The target is NrdH-redoxin: MHQIQLLVRKDCHLCHAARATVAEVTSRLNMEFSELDIDEHPELLSKHHEEVPVLFIDGQVRDFWTIDPQRLERLLSN

The starting design is a 76-residue minibinder: GLEELYNNMNVKIEDKGVTYLAQLKRIDGEWVVIRAKAVGKGFSIEIDSESQLPPSVAKALKEQAEKEVEEELANQ

Structure prediction before any mutation:
Amino acid sequence: MHQIQLLVRKDCHLCHAARATVAEVTSRLNMEFSELDIDEHPELLSKHHEEVPVLFIDGQVRDFWTIDPQRLERLLSN
Amino acid sequence: GLEELYNNMNVKIEDKGVTYLAQLKRIDGEWVVIRAKAVGKGFSIEIDSESQLPPSVAKALKEQAEKEVEEELANQ
């Protein structure tokens, strides 16, 4: 239904919390998400390095830095 | 009301070639910019309060936050 991607960086403090939030919400909704390592994607690095972690839903940035679990659930329930 | 479910928004806008990343919180019914970062060619500046933003940028950030809330409510 939705394409859910979390753009992360190795050794990123905020990324651990963001990953946990996205995993918890998607698991409850029986959905999958993927992670992208920003350092493996030069185009994403140049564009997003200041806002990691970045949550993409269906190719659009919907949240960054900290992920709001209630808002994420609302976005995925459409 | 449903507005209480939308008290925190992280938004991104572009103004005159500068990207502004911001965390906003709704306090007493009004959006307030809690923190922001201005990113341009060759620079990145931390902004620790709304008063450090150009007024037009602060207004645009708040309008973007409200627009996203309105779009999300319309899709409920």

The site centres on the target's aromatic Phe64 and Trp65, flanked by a loop carrying Glu50 and Glu51 and a helix carrying Arg71 and Arg74. All structures and binding outcomes here are computed, not measured. Each mutant is built on and compared with the reference, the best design so far. Residues belong to the binder unless marked as the target's.

## Mutant 1

Loop residues Leu5 and Tyr6 hydrogen-bond to target Arg74. Leu21 lies against both target aromatics, and Lys37 pairs with target Glu50. Does putting asparagine in place of Leu5 and Leu21, glutamine in place of Tyr6 and tyrosine in place of Lys37 strengthen, weaken or preserve binding?

Prediction: Weakens it greatly, by this estimate. No reliable pose emerges. Lost hydrophobic contact and charge pairing may both matter, but no single mutation can be blamed.

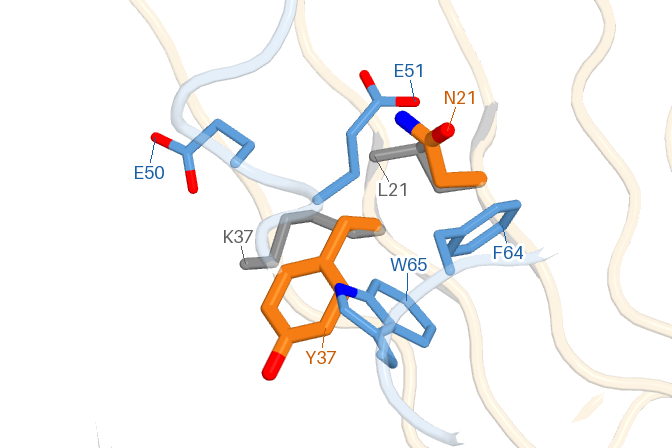
Asparagine in place of Leu21 and tyrosine in place of Lys37, overlaid on the earlier pose near target Glu50 and Trp65, with old side chains gray, new ones orange and target residues blue. Here and below, any dashes link polar atoms that lie close in one sampled model; some don't hold up in repeat predictions, and the text doesn't count them.

## Mutant 2

Consider arginine in place of Tyr6, which rests against target Arg74. Does it raise, lower or preserve binding?

Prediction: Lowers it. The pose is uncertain, but trading a ring for a positive charge beside a target arginine plausibly brings repulsion.

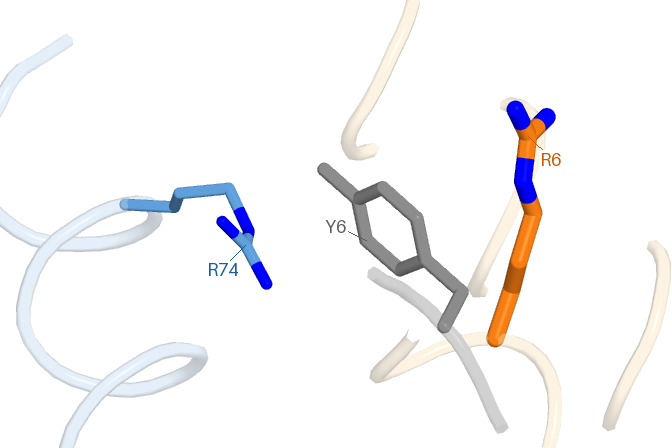
Arginine in place of Tyr6, with target Arg74.

## Mutant 3

Lys12, on the first strand, forms a salt bridge with target Glu51. Should we expect arginine in its place to leave binding intact, or change it?

Prediction: Change it, for the better. The bridge persists despite target Lys47 nearby, and Ser44 now meets target Glu50. Arginine's broader charged group may pair more readily. This becomes the reference.

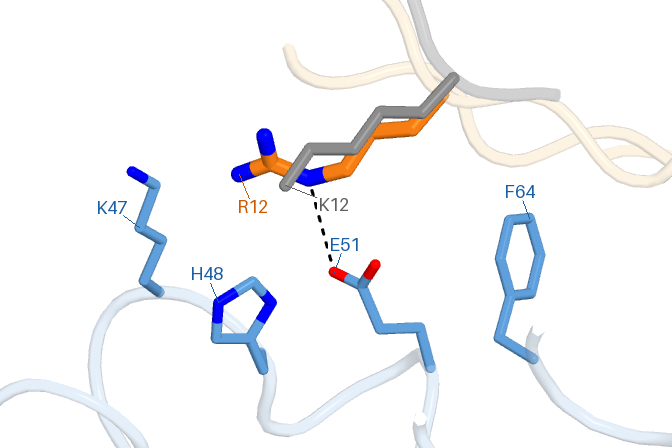
Arginine in place of Lys12, with target Lys47 and Glu51.

## Mutant 4

Arg12 and Lys37 pair with the target's glutamates, while Leu21 and Arg35 touch target Trp65. Take alanine in place of Arg12, lysine in place of Leu21, methionine in place of Arg35 and arginine in place of Lys37. Does this favour binding or disfavour it?

Prediction: Strongly disfavours it. Ala12 loses the bridge, Arg37 switches to target Glu51, and Lys21 hydrogen-bonds to target His48. The lost bridge and a charge against the target's aromatics are possible causes.

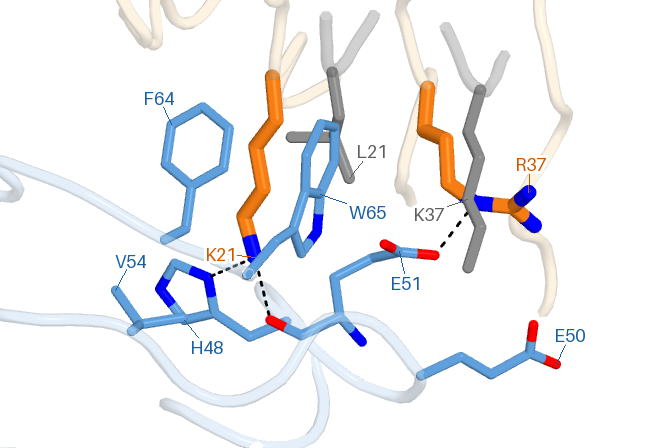
Lysine in place of Leu21 and arginine in place of Lys37, with target His48, Glu51 and Trp65.

## Mutant 5

Arg35, on the third strand, leans on target Trp65. Does valine in its place weaken or strengthen the grip?

Prediction: Neither, the grip is essentially unchanged. Valine makes no lasting target contact, suggesting that arginine's contact brings little net benefit. The reference keeps Arg35.

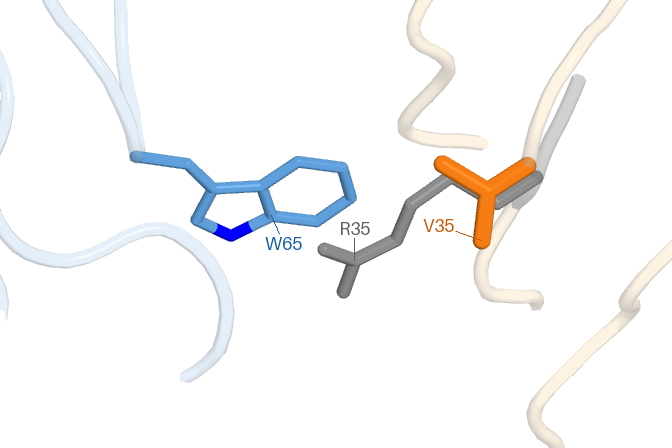
Valine in place of Arg35, with target Trp65.

## Mutant 6

What is your best estimate: does histidine in place of Arg12, the partner of target Glu51, strengthen, weaken or preserve binding?

Prediction: Weakens, by this estimate. Histidine settles against target Val61, probably too short and too weakly charged to keep the bridge.

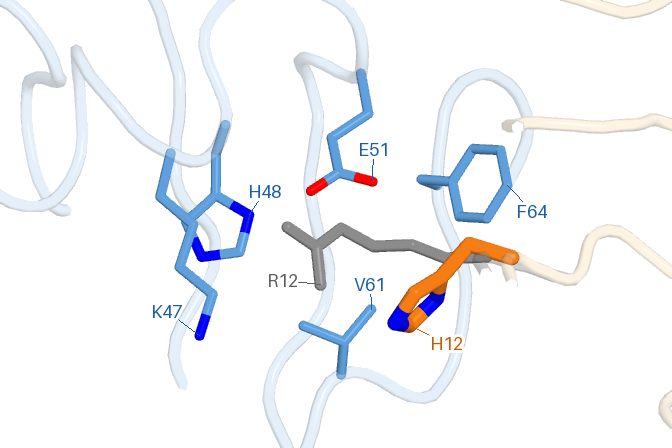
Histidine in place of Arg12, with target Glu51 and Val61.

## Mutant 7

Asn10 hydrogen-bonds to target Asp63 and the backbone of target Phe64 and Thr66; Ser44 touches target Glu50. Consider histidine in place of Asn10 and valine in place of Ser44. Do they raise, lower or preserve binding?

Prediction: They raise it. His10 adds packing against target Trp65 and Thr66, while Val44 stays against target Glu50. Broader contact may help, though the credit cannot be divided here. Both enter the reference.

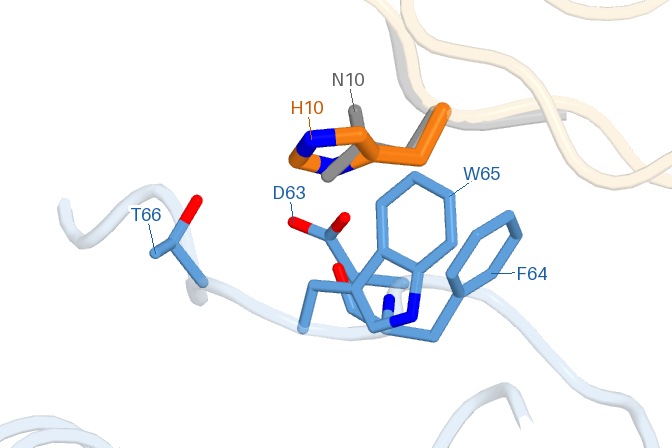
Histidine in place of Asn10, with target Asp63 through Thr66.

## Mutant 8

Arg12 now touches target Lys47 while bridging to target Glu51. Should we expect tyrosine in its place to leave binding intact, or change it?

Prediction: Change it, much for the worse. Like histidine, tyrosine finds target Val61, apparently a poor exchange for the salt bridge.

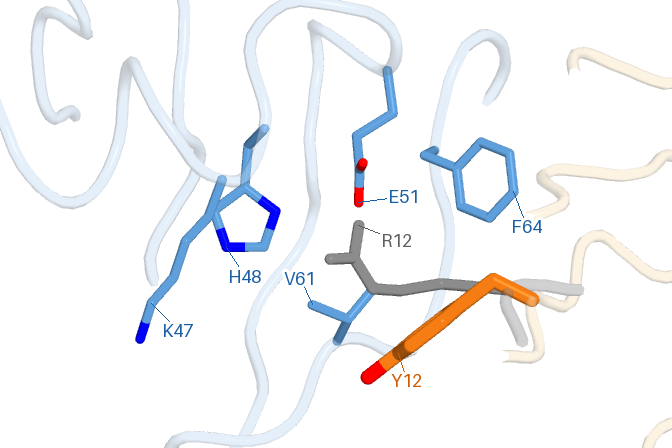
Tyrosine in place of Arg12, with target Glu51 and Val61.

## Mutant 9

His10 contacts target Asp63 through Thr66, and Arg12 holds target Glu51. Does restoring asparagine in place of His10 and lysine in place of Arg12 favour binding or disfavour it?

Prediction: Disfavours it. Hydrogen bonds and the bridge remain, so reduced packing by the smaller side chains may be responsible.

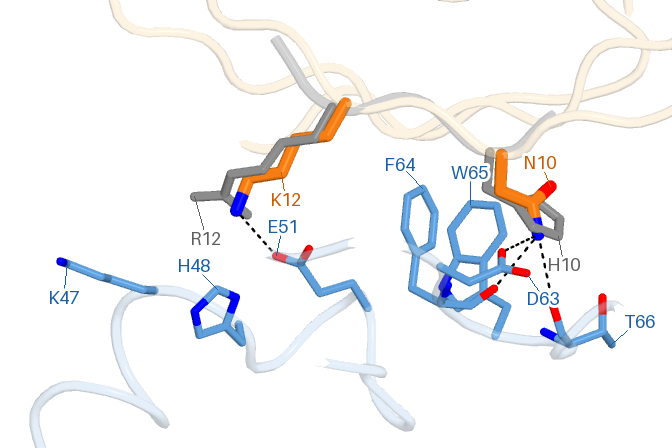
Asparagine in place of His10 and lysine in place of Arg12, with target Glu51, Asp63 and Phe64.

## Mutant 10

Arg35 still lies against target Trp65. Does methionine in its place weaken or strengthen the grip?

Prediction: Strengthens it. Methionine touches the same ring, perhaps offering the reach valine lacks without arginine's charge. Met35 joins the reference.

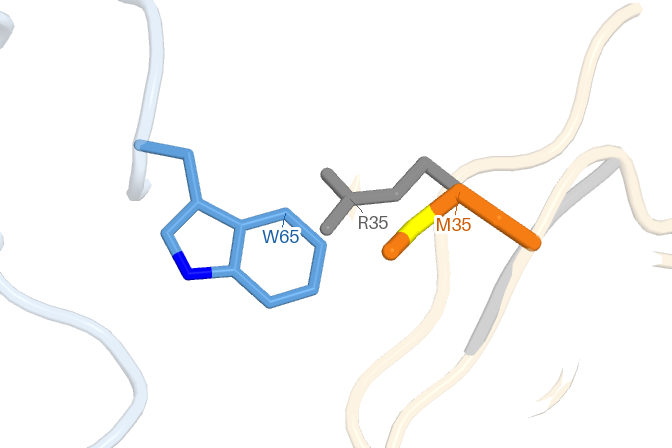
Methionine in place of Arg35, with target Trp65.

## Mutant 11

Val57, in the helix, has no lasting target contact. Would you estimate that isoleucine in its place strengthens, weakens or preserves binding?

Prediction: Preserves it, by this estimate. Isoleucine also stays off the interface, which probably explains why. The reference stands.

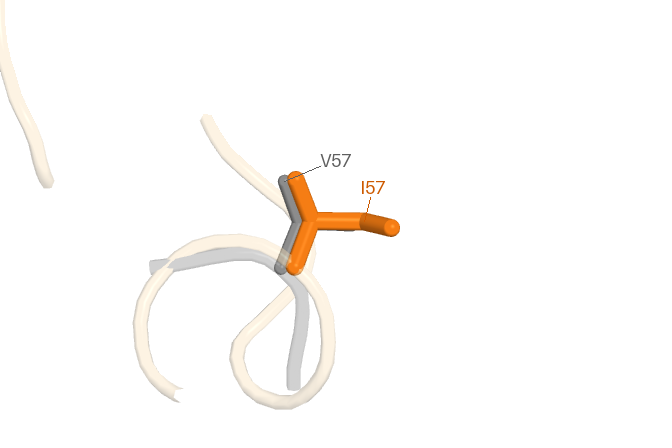
Isoleucine in place of Val57, with no target residue close enough to draw.

## Mutant 12

Consider asparagine alone in place of His10, which lies against target Phe64, Trp65 and Thr66. Does it raise, lower or preserve binding?

Prediction: Lowers it. Asparagine keeps the hydrogen bonds but packs only against target Phe64, suggesting that histidine's wider contact helps.

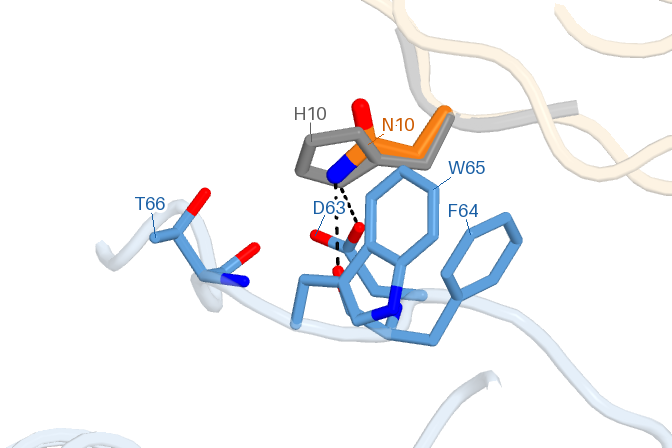
Asparagine in place of His10, with target Asp63 through Thr66.

## Mutant 13

His10 retains its contacts, Ala22 grazes the target's aromatics, and helix residues Val57 and Ala65 make no lasting target contact. Take asparagine in place of His10, phenylalanine in place of Ala22, isoleucine in place of Val57 and valine in place of Ala65. Should binding stay intact, or change?

Prediction: Change, for the better. Asn10 adds a backbone hydrogen bond to target Asp63, Asn8 bonds to target Asp68, and Tyr6 reaches target Gln70, although Glu72 loses its salt bridges. The three enlarged side chains have little or no target contact, so they may work by repacking the binder. All four mutations enter the reference.

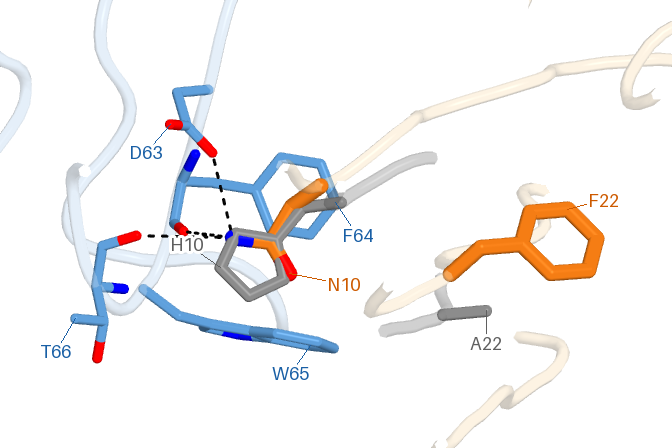
Asparagine in place of His10 and phenylalanine in place of Ala22, with target Asp63 through Thr66.

## Mutant 14

Met9, on the first strand, rests against target Arg71. Does glutamate in its place favour binding or disfavour it?

Prediction: Strongly disfavours it. Despite its opposite charge, glutamate finds no steady partner. Nonpolar packing seems to be what counts here.

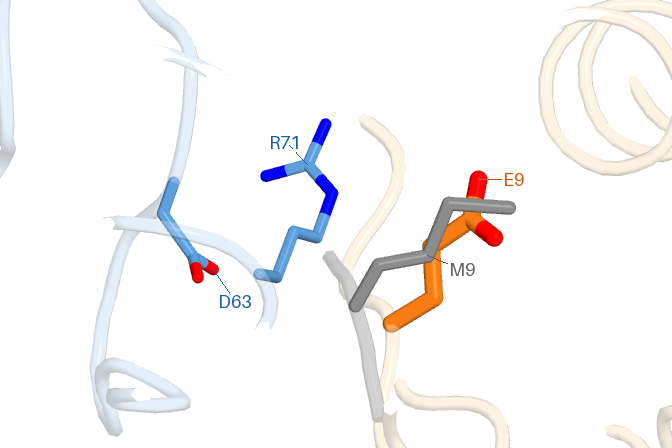
Glutamate in place of Met9, with target Asp63 and Arg71.

## Mutant 15

Glu68, in the helix, forms a salt bridge with target Arg71. Does leucine in its place weaken or strengthen the grip?

Prediction: Weakens it greatly. Leucine only brushes that arginine, and Tyr6 loses its packing against target Arg71 and Arg74. The bridge may steady this whole side of the interface.

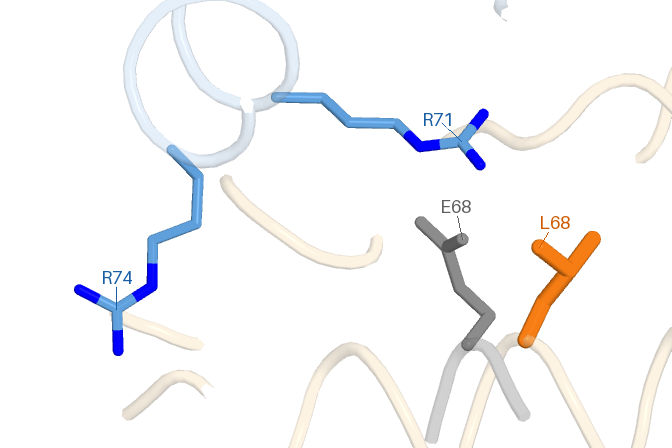
Leucine in place of Glu68, with target Arg71 and Arg74.

## Mutant 16

Arg12 and Glu68 bridge to target Glu51 and Arg71; Val11 and Glu72 graze target Phe64 and Arg74. Take alanine in place of Val11, tyrosine in place of Arg12, isoleucine in place of Glu68 and glutamine in place of Glu72. Does this strengthen, weaken or preserve binding?

Prediction: Weakens it greatly, by this estimate. No dependable pose appears, plausibly because both bridging charges are gone.

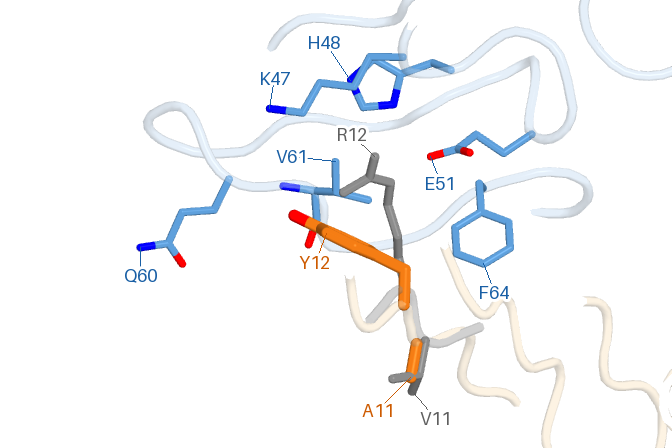
Tyrosine in place of Arg12 and alanine in place of Val11, overlaid on the earlier pose near target Glu51, Val61 and Phe64.

## Mutant 17

Val11 skims target Phe64, and Val39 rests against target Glu50. Consider glycine in place of Val11 and glutamine in place of Val39. Do they raise, lower or preserve binding?

Prediction: They lower it. Gln39 trades that packing for a hydrogen bond to target His49, and glycine may loosen the first strand. Either could be responsible.

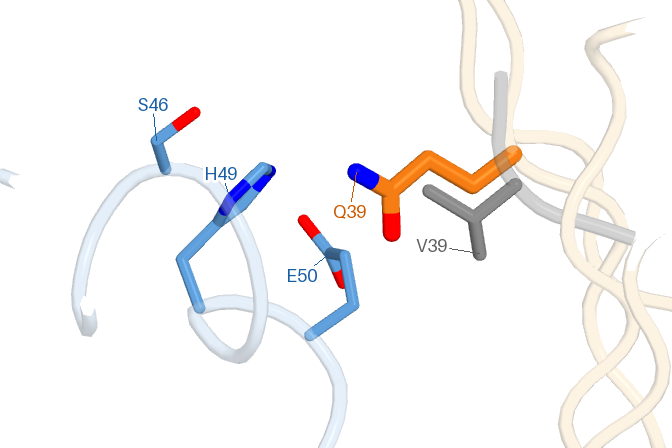
Glutamine in place of Val39, with target His49 and Glu50.

## What this target wants

The best design is mutant 13, predicted to bind far better than the start: GLEELYNNMNVRIEDKGVTYLFQLKRIDGEWVVIMAKAVGKGFVIEIDSESQLPPSIAKALKEQVEKEVEEELANQ

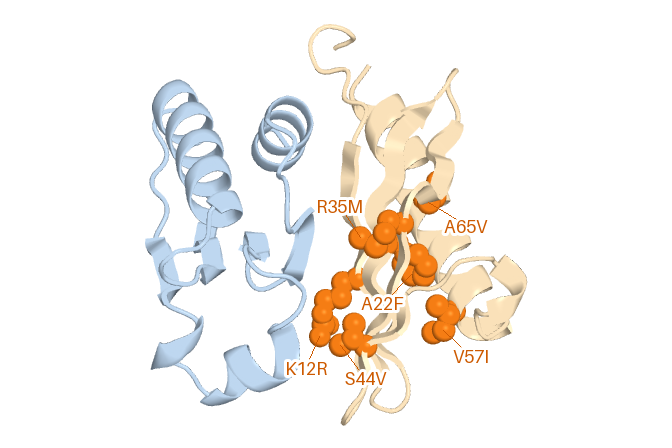
The final complex, with the target pale blue, the binder pale orange and side chains that differ from the start as orange spheres.

The predictions favour a salt bridge on each flank: Arg12 to target Glu51, and Glu68 to target Arg71. Between them, methionine is preferred at position 35, against target Trp65. The best design also sets Leu21 against both target aromatics and Lys37, Val39 and Val44 around target Glu50, though none of these is tested alone.

Position 10 hydrogen-bonds to target Asp63 and the neighbouring backbone. Histidine wins the direct comparison, but asparagine serves alongside Phe22, Ile57 and Val65. Against the target's helical arginines, the predictions favour aromatic Tyr6 and nonpolar Met9.

They argue against a ring at position 12, leucine at 68, a positive charge at 6 and a negative charge at 9.